# A nanobody interface on the antitoxin VapB45

The surface that the nanobody covered on VapB45, an antitoxin from Microcystis, was mostly helical, with a short loop at one side and a mixture of nonpolar and polar side chains.

Target sequence: MESRIHIHPDICNGRPVIAGTRIPVQTVMEFLGAGDSIEEVLEEYPSLNREDIYACMQFAARLMANHYEVRKIA

Starting nanobody: QLQLVESGGGLVQAGGSLRLSCTASGSANLMGWFRQGPGKEREFVAVIFVKAGATYYVDSVKGRFTISRDNAKNTLYLQMNSLKSEDTAVYYCAALRFGDFMRVYWGKGTRVTVSS

Here is the predicted structure of the unmutated complex.
């Protein structure tokens, strides 16, 4: 099954991004964390759709469960 | 440190309802519910972005479970309707703080048993 989240060392220093973009998952999480609605995120990033936002939320849930599947290097 | 205390678990008949609560000692960016059934690994149930109110659920609970939050009381809820025996598990409250290096905080869990 093809993932909507892509991790590659040459893209955003290996940070998880939405597939086909250079938009980090963390960026989406930070917008939602700051109180922006899904609709507001989609306005800011028109190349994304709601399924991409849901994939970021699913990724956040997996990060909560495992802690080691995502690099968190500053 | 963020402390999370769950309550509201118990024994319920299939088809019944329960409401779980989780009181947090401070703020978090993301809160959610996870569960661990007998002999199974801990699995995701539902998550809410605290400020935005955006929610996401595992498919098996959509339409039956509702995650919500009372921001004034720092309390997270899980309303569980149409319970099935497969929902039997220890339910854990979890919180993620972005500013703590994406650190996850866990409660001790509350047991839900669904009898047929």
């Amino acid at each position: 099954m093809e993932s909507r989240i892509h991790i590659h060392p040459d893209i955003c220093n290996g940070r998880p991004v939405i597939a086909g973009t250079r938009i980090p998952v963390q960026t989406v999480m930070e917008f939602l964390g700051a109180g922006d609605s899904i609709e507001e995120v989609l306005e800011e990033y028109p190349s994304l759709n709601r399924e991409d936002i849901y994939a970021c939320m699913q990724f956040a849930a997996r990060l909560m469960a495992n802690h080691y599947e995502v690099r968190k290097i500053a | 440190q963020l402390q999370l205390v769950e309550s509201g678990g118990g024994l319920v008949q299939a088809g019944g309802s329960l409401r779980l609560s989780c009181t947090a000692s401070g703020s978090a960016n993301l809160m959610g519910w996870f569960r661990q059934g007998p002999g199974k690994e801990r699995e995701f149930v539902a998550v809410i972005f605290v400020k935005a109110g955006a929610t996401y659920y595992v498919d098996s609970v959509k339409g039956r479970f509702t995650i919500s939050r009372d921001n004034a009381k720092n309390t997270l809820y899980l309303q569980m309707n149409s319970l099935k025996s497969e929902d039997t598990a220890v339910y854990y409250c979890a919180a993620l703080r972005f500013g703590d290096f994406m650190r996850v905080y866990w409660g001790k869990g509350t047991r839900v048993t669904v009898s047929s």

All structures and binding outcomes came from computer models, and none was measured. Each round made one edit to the parent, the best design up to that point. Nanobody residues were numbered sequentially, without an antibody scheme, and CDR1 to CDR3 denote its variable loops.

## The variable loops and their supporting strands

Round 1 put arginine in place of Phe98 in CDR3. The starting design could not be placed reliably on the target, so the contacts of all its residues were unknown. The edit was predicted to impair binding. The variant's placement was also uncertain, although losing an aromatic surface may have mattered.

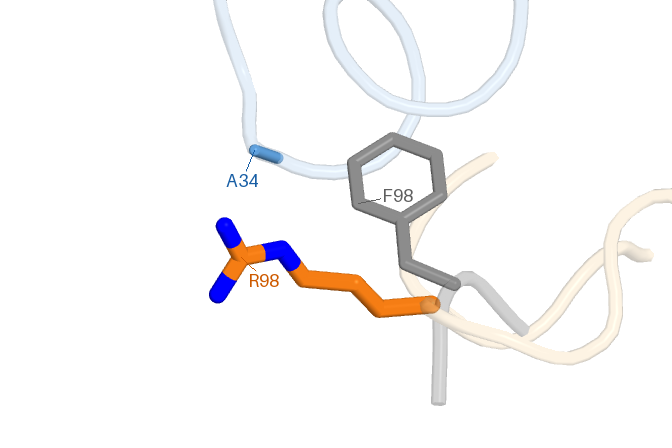
Arginine (orange) in place of Phe98 (gray), with target Ala34 (blue) and the old binder superimposed on the new pose. Throughout, dashed lines are the polar contacts of just the one model drawn; the description keeps to bonds found in a majority of the models.

In round 2, leucine in place of Ala95, at the base of CDR3, gave a predicted loss. No dependable binding geometry emerged to show whether the larger side chain had room.

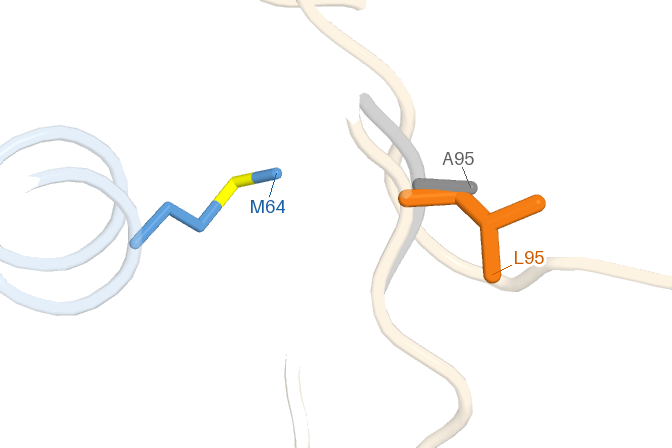
Leucine in place of Ala95, with target Met64.

Round 3 tried polar glutamine in place of Ala95, and this variant was predicted to bind worse. Its contacts were unresolved, but the shared result with leucine suggested a problem of size more than polarity.

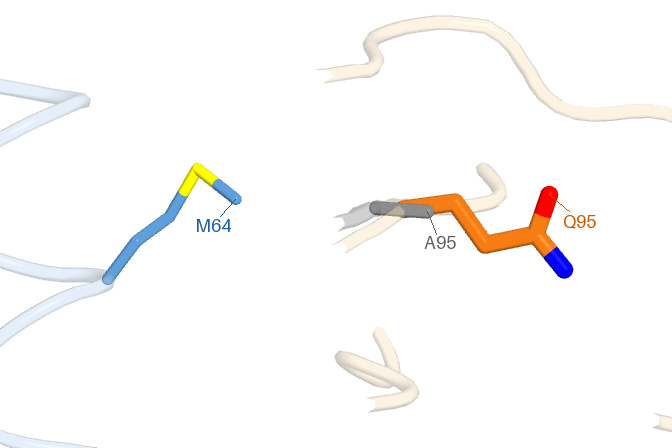
Glutamine in place of Ala95, with target Met64.

Histidine in place of Lys51, in round 4, exchanged a flexible, charged CDR2 side chain for a mostly neutral ring. The edit was computed to be unfavorable, and the model was too uncertain to explain why.

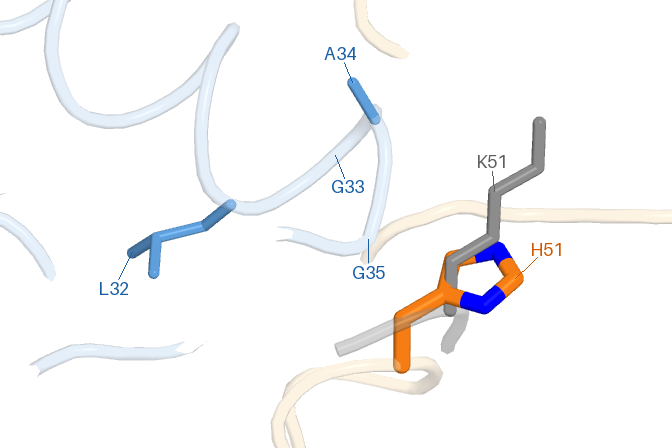
Histidine in place of Lys51, with target Leu32, Gly33, Ala34 and Gly35.

Round 5 added nonpolar bulk where CDR3 began, with leucine in place of Ala94. This was predicted to diminish binding, and no trustworthy contacts accounted for it.

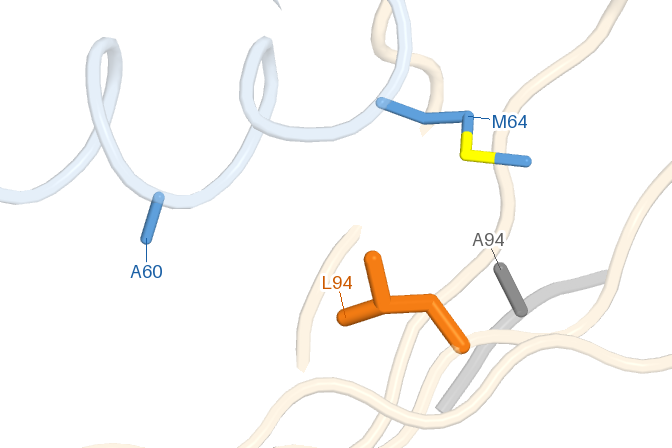
Leucine in place of Ala94, with target Ala60 and Met64.

With phenylalanine in place of Val104, late in CDR3, the round 6 variant was predicted to bind worse. The ring may have been harder to accommodate than compact valine, though the complex remained ill defined.

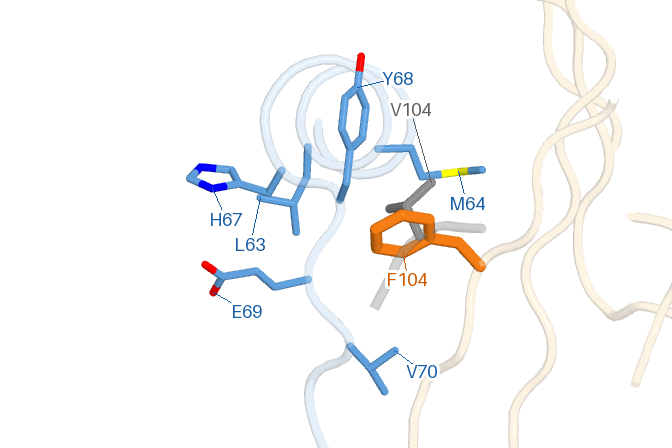
Phenylalanine in place of Val104, with target residues including Leu63, Met64 and His67.

Round 7 added a hydroxyl to CDR2 through serine in place of Ala52. A predicted loss followed, again without a reliable placement. A preference for a nonpolar side chain was one possible reading.

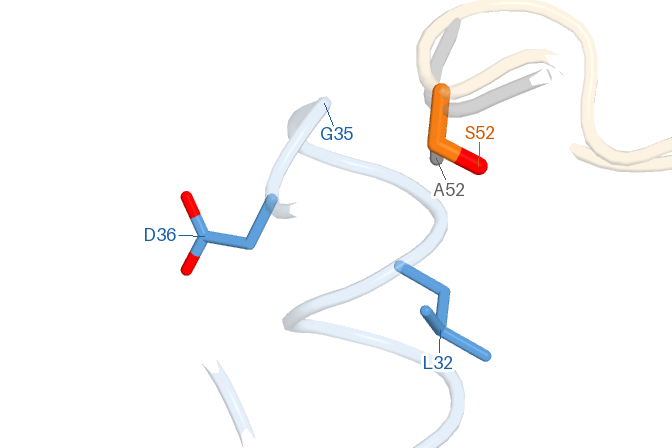
Serine in place of Ala52, with target Leu32, Gly35 and Asp36.

In round 8, tryptophan in place of Gly32, on the strand following CDR1, was predicted to impair binding. Contacts could not be assigned, but a site occupied by glycine might have offered little space for an indole ring.

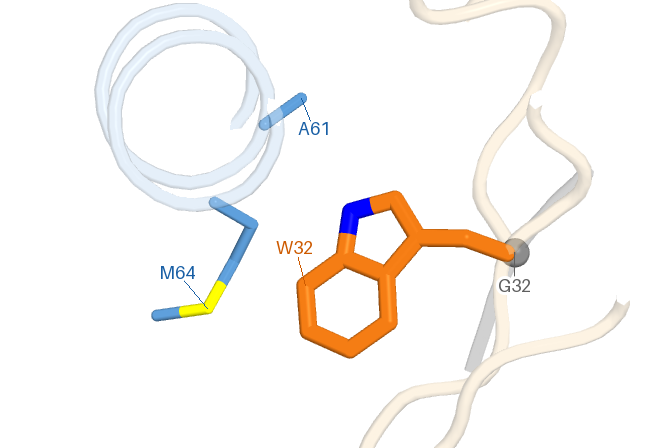
Tryptophan in place of Gly32, with target Ala61 and Met64.

Round 9 put tryptophan in place of Ala95. It was computed to be unfavorable and left the placement unsettled. Aliphatic, polar and aromatic replacements had now all trailed alanine, consistent with a need for a small residue.

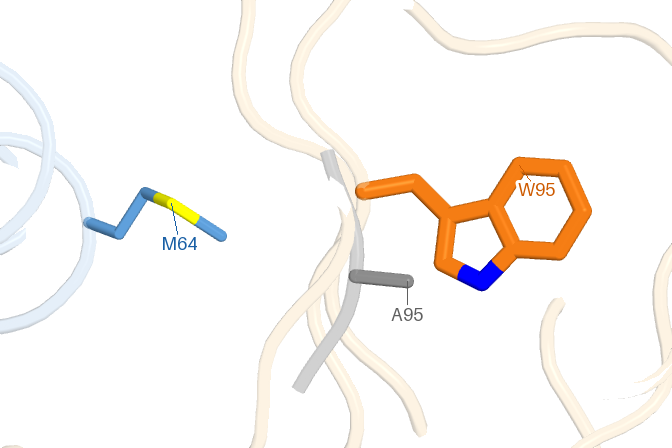
Tryptophan in place of Ala95, with target Met64.

Arginine in place of Leu30 brought a long, charged side chain into CDR1 in round 10. The result was a predicted loss, and the uncertain model could not separate the effects of length and charge.

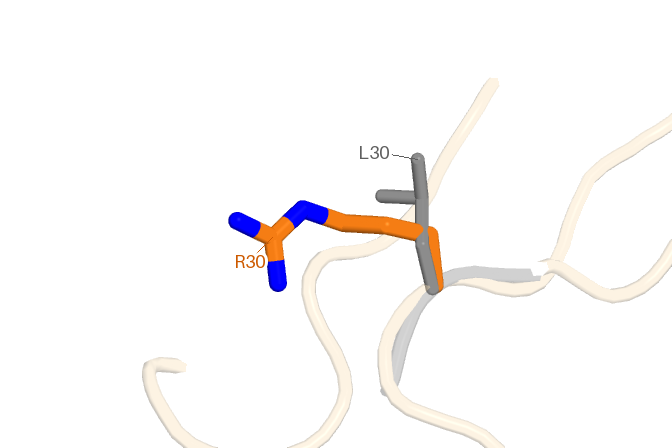
Arginine in place of Leu30, with the old binder superimposed on the new pose and no target residue near enough to show.

Round 11 tested lysine in place of Phe98, which was predicted to diminish binding. No firm contacts emerged, but the agreement with arginine suggested that positive side chains were poor substitutes for this ring.

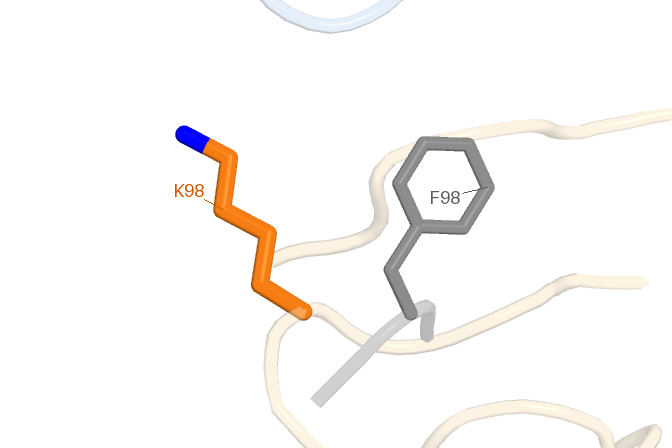
Lysine in place of Phe98, with the old binder overlaid on the new pose and no target residue near enough to show.

In round 12, proline in place of Tyr56, on the strand leaving CDR2, was computed to be unfavorable. The binding geometry stayed uncertain. Proline removed both an aromatic ring and a backbone hydrogen-bond donor, and either could have contributed.

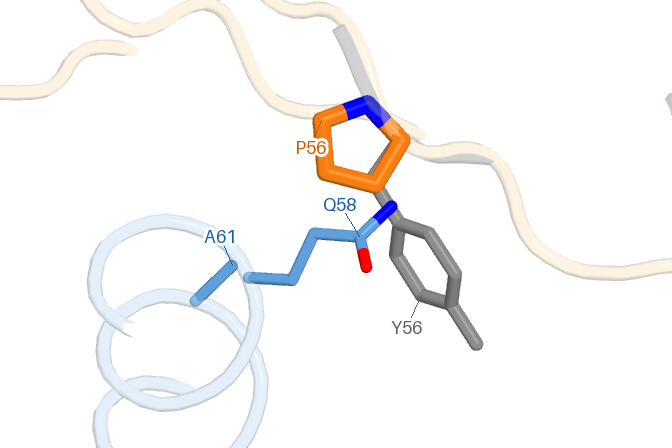
Proline in place of Tyr56, with target Gln58 and Ala61 and the old binder overlaid on the new pose.

Round 13 put asparagine in place of Met102, a CDR3 residue whose contacts were likewise unknown. The edit was predicted to improve binding, and the variant became the parent. The nanobody now had a credible placement, with Asn102 grazing target His67 and Arg71. A short amide may have suited these polar neighbors better than methionine, although such light contact did not fully explain the gain.

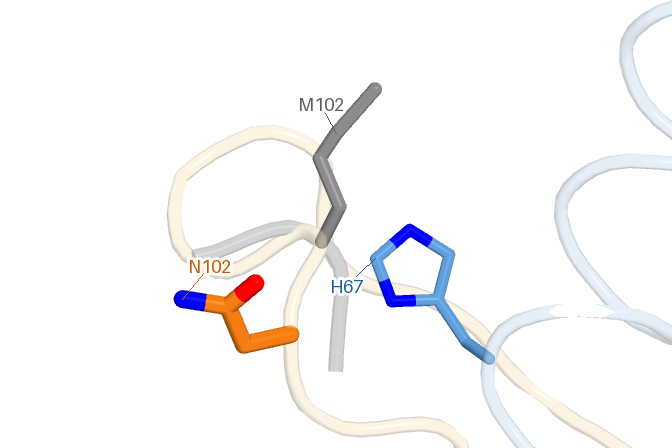
Asparagine in place of Met102, with target His67 and the old binder superimposed on the new pose.

## The edges of the interface

Round 14 introduced phenylalanine in place of Ala52, whose methyl group rested against target Leu32 and Gly35. The variant was predicted to bind worse than the parent and could no longer be positioned reliably. Together with the serine result, this suggested that close approach to the target loop called for a residue both small and nonpolar.

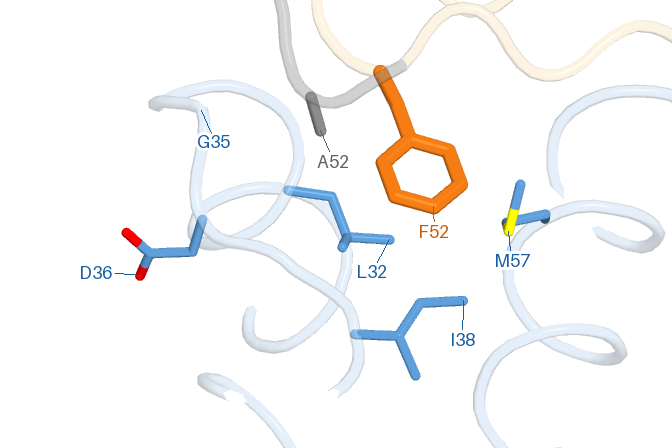
Phenylalanine in place of Ala52, with target Leu32, Gly35, Asp36, Ile38 and Met57.

Round 15 put lysine in place of Arg103, a CDR3 residue that only brushed target His67. Predicted binding was essentially unchanged, and the parent was kept. Lys103 made no persistent target contact, and the hydrogen bond from binder Tyr56 to target Gln58 disappeared. Exchanging one positive side chain for another probably mattered little at so peripheral a position.

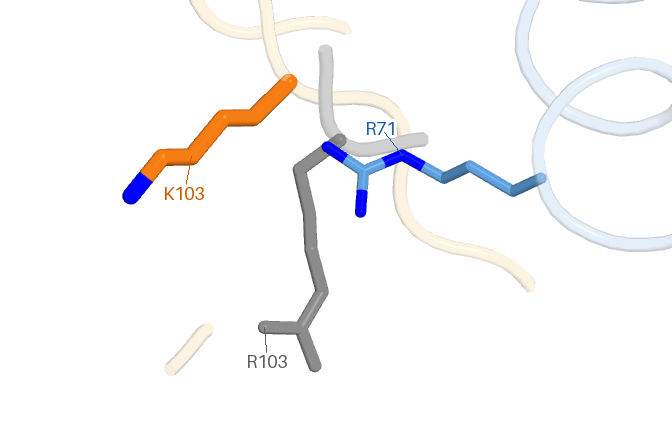
Lysine in place of Arg103, with target Arg71.

## The helical face around target Ala61 and Met64

Round 16 tried leucine in place of Val47, which lay just before CDR2 and against target Ala61. The edit was predicted to boost binding greatly and was carried forward. Leu47 reached both Ala60 and Ala61 of the target. Elsewhere, binder Phe98 gained contact with target Glu30, while binder Tyr56 lost its hydrogen bond to target Gln58. Adjacent alanines leave a low patch on a helix, and the longer leucine plausibly filled it more completely.

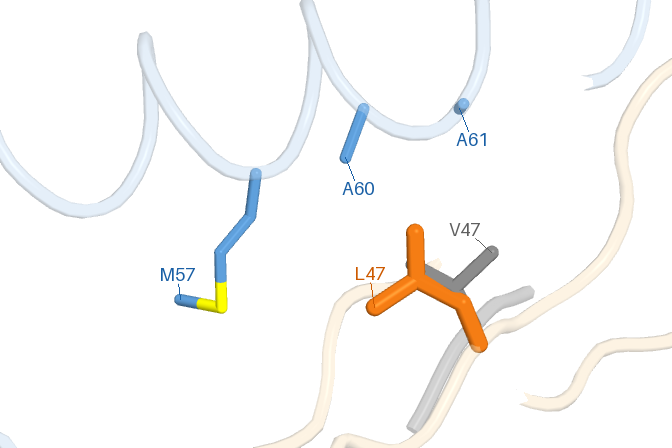
Leucine in place of Val47, with target Met57, Ala60 and Ala61.

Round 17 put valine in place of Leu30, the CDR1 residue that leaned on target Met64. A predicted gain made this variant the parent. Val30 only skimmed Met64, but binder Leu96 now settled against target Leu63 and Met64, and binder Asn102 formed a hydrogen bond to target Gln26. Binder Phe98 lost contact with target Gly33. The shorter side chain may have let CDR3 seat more closely, a reading also consistent with the predicted loss for long arginine.

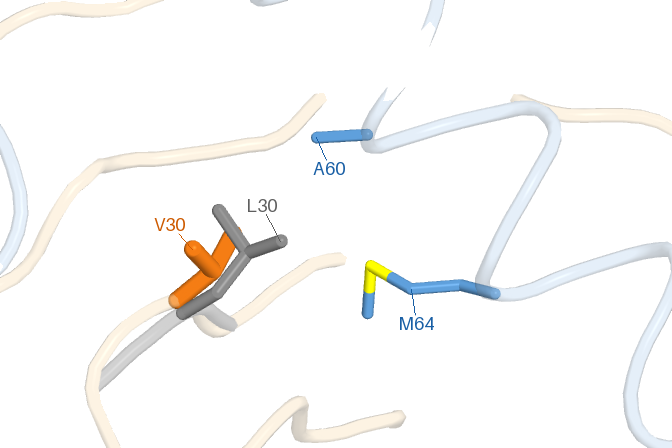
Valine in place of Leu30, with target Ala60 and Met64.

Round 18 introduced glutamate in place of Ala94, which had marginal contact with target Met64. The edit was computed to be about neutral and was not retained. Glu94 formed a hydrogen bond to target His67, and binder Arg42 formed one to the backbone of target Ala65. Binder Leu96 gained contact with target Ala60, but both it and Asn102 lost their packing against target Leu63. The new bonds may have been offset by that loss and by the cost of removing water from a carboxylate. Leucine had been tried here on a different parent, so the two edits gave no simple rule about size.

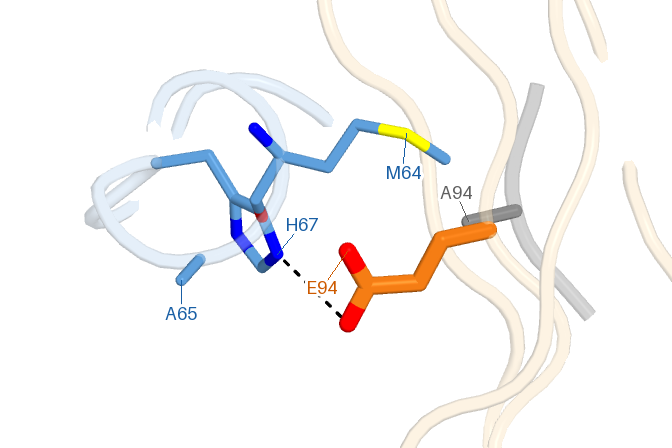
Glutamate in place of Ala94, with target Met64, Ala65 and His67.

## The interface as a whole

The best design was that of round 17, with valine in place of Leu30, leucine in place of Val47 and asparagine in place of Met102. It was predicted to bind far better than the start, and its interface was modelled with confidence.

Final nanobody: QLQLVESGGGLVQAGGSLRLSCTASGSANVMGWFRQGPGKEREFVALIFVKAGATYYVDSVKGRFTISRDNAKNTLYLQMNSLKSEDTAVYYCAALRFGDFNRVYWGKGTRVTVSS

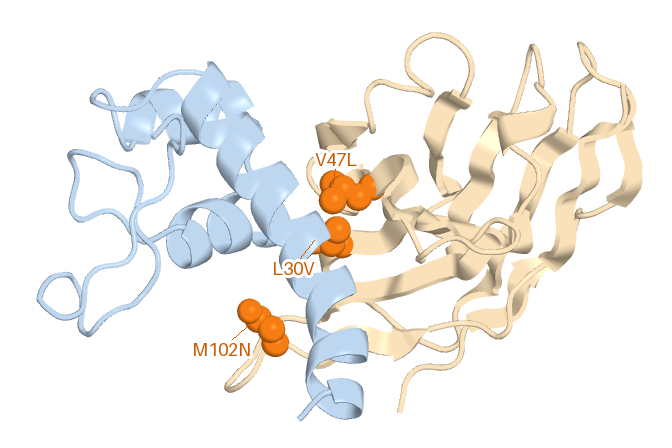
The final complex, with the target pale blue, the binder pale orange and the side chains that differ from the start as orange spheres.

The predictions favored a largely nonpolar binder surface along the target helix. Leucine at binder position 47 covered target Ala60 and Ala61, while framework Phe44 met Ala61 and Phe34 met Met64 and Ala65. From CDR3, Leu96 covered target Leu63 and Met64, and Val104 lay against Met64 and His67. Compact valine was preferred at binder position 30, despite making less direct contact than leucine.

Aromatic rings carried much of the remainder. Binder Phe49 met target Met29, Leu32 and Met57, binder Phe98 met target Met29 and Glu30, and binder Tyr56 lay along target Tyr54, Met57 and Gln58. Its hydrogen bond to Gln58 appeared in the final model but had come and gone without tracking the outcomes. Around the target loop, binder Lys51 touched Ala34, binder Ala52 touched Leu32 and Gly35, and binder Ala54 touched Ile38. At binder position 102, the preferred side chain was a short amide able to bond to target Gln26.

On the weaker evidence of uncertain placements, the predictions favored keeping binder Gly32, Ala52 and Ala95 small and retaining Lys51. They argued against positive charge at binder positions 30 and 98, proline at 56, leucine at 94 and phenylalanine at 104.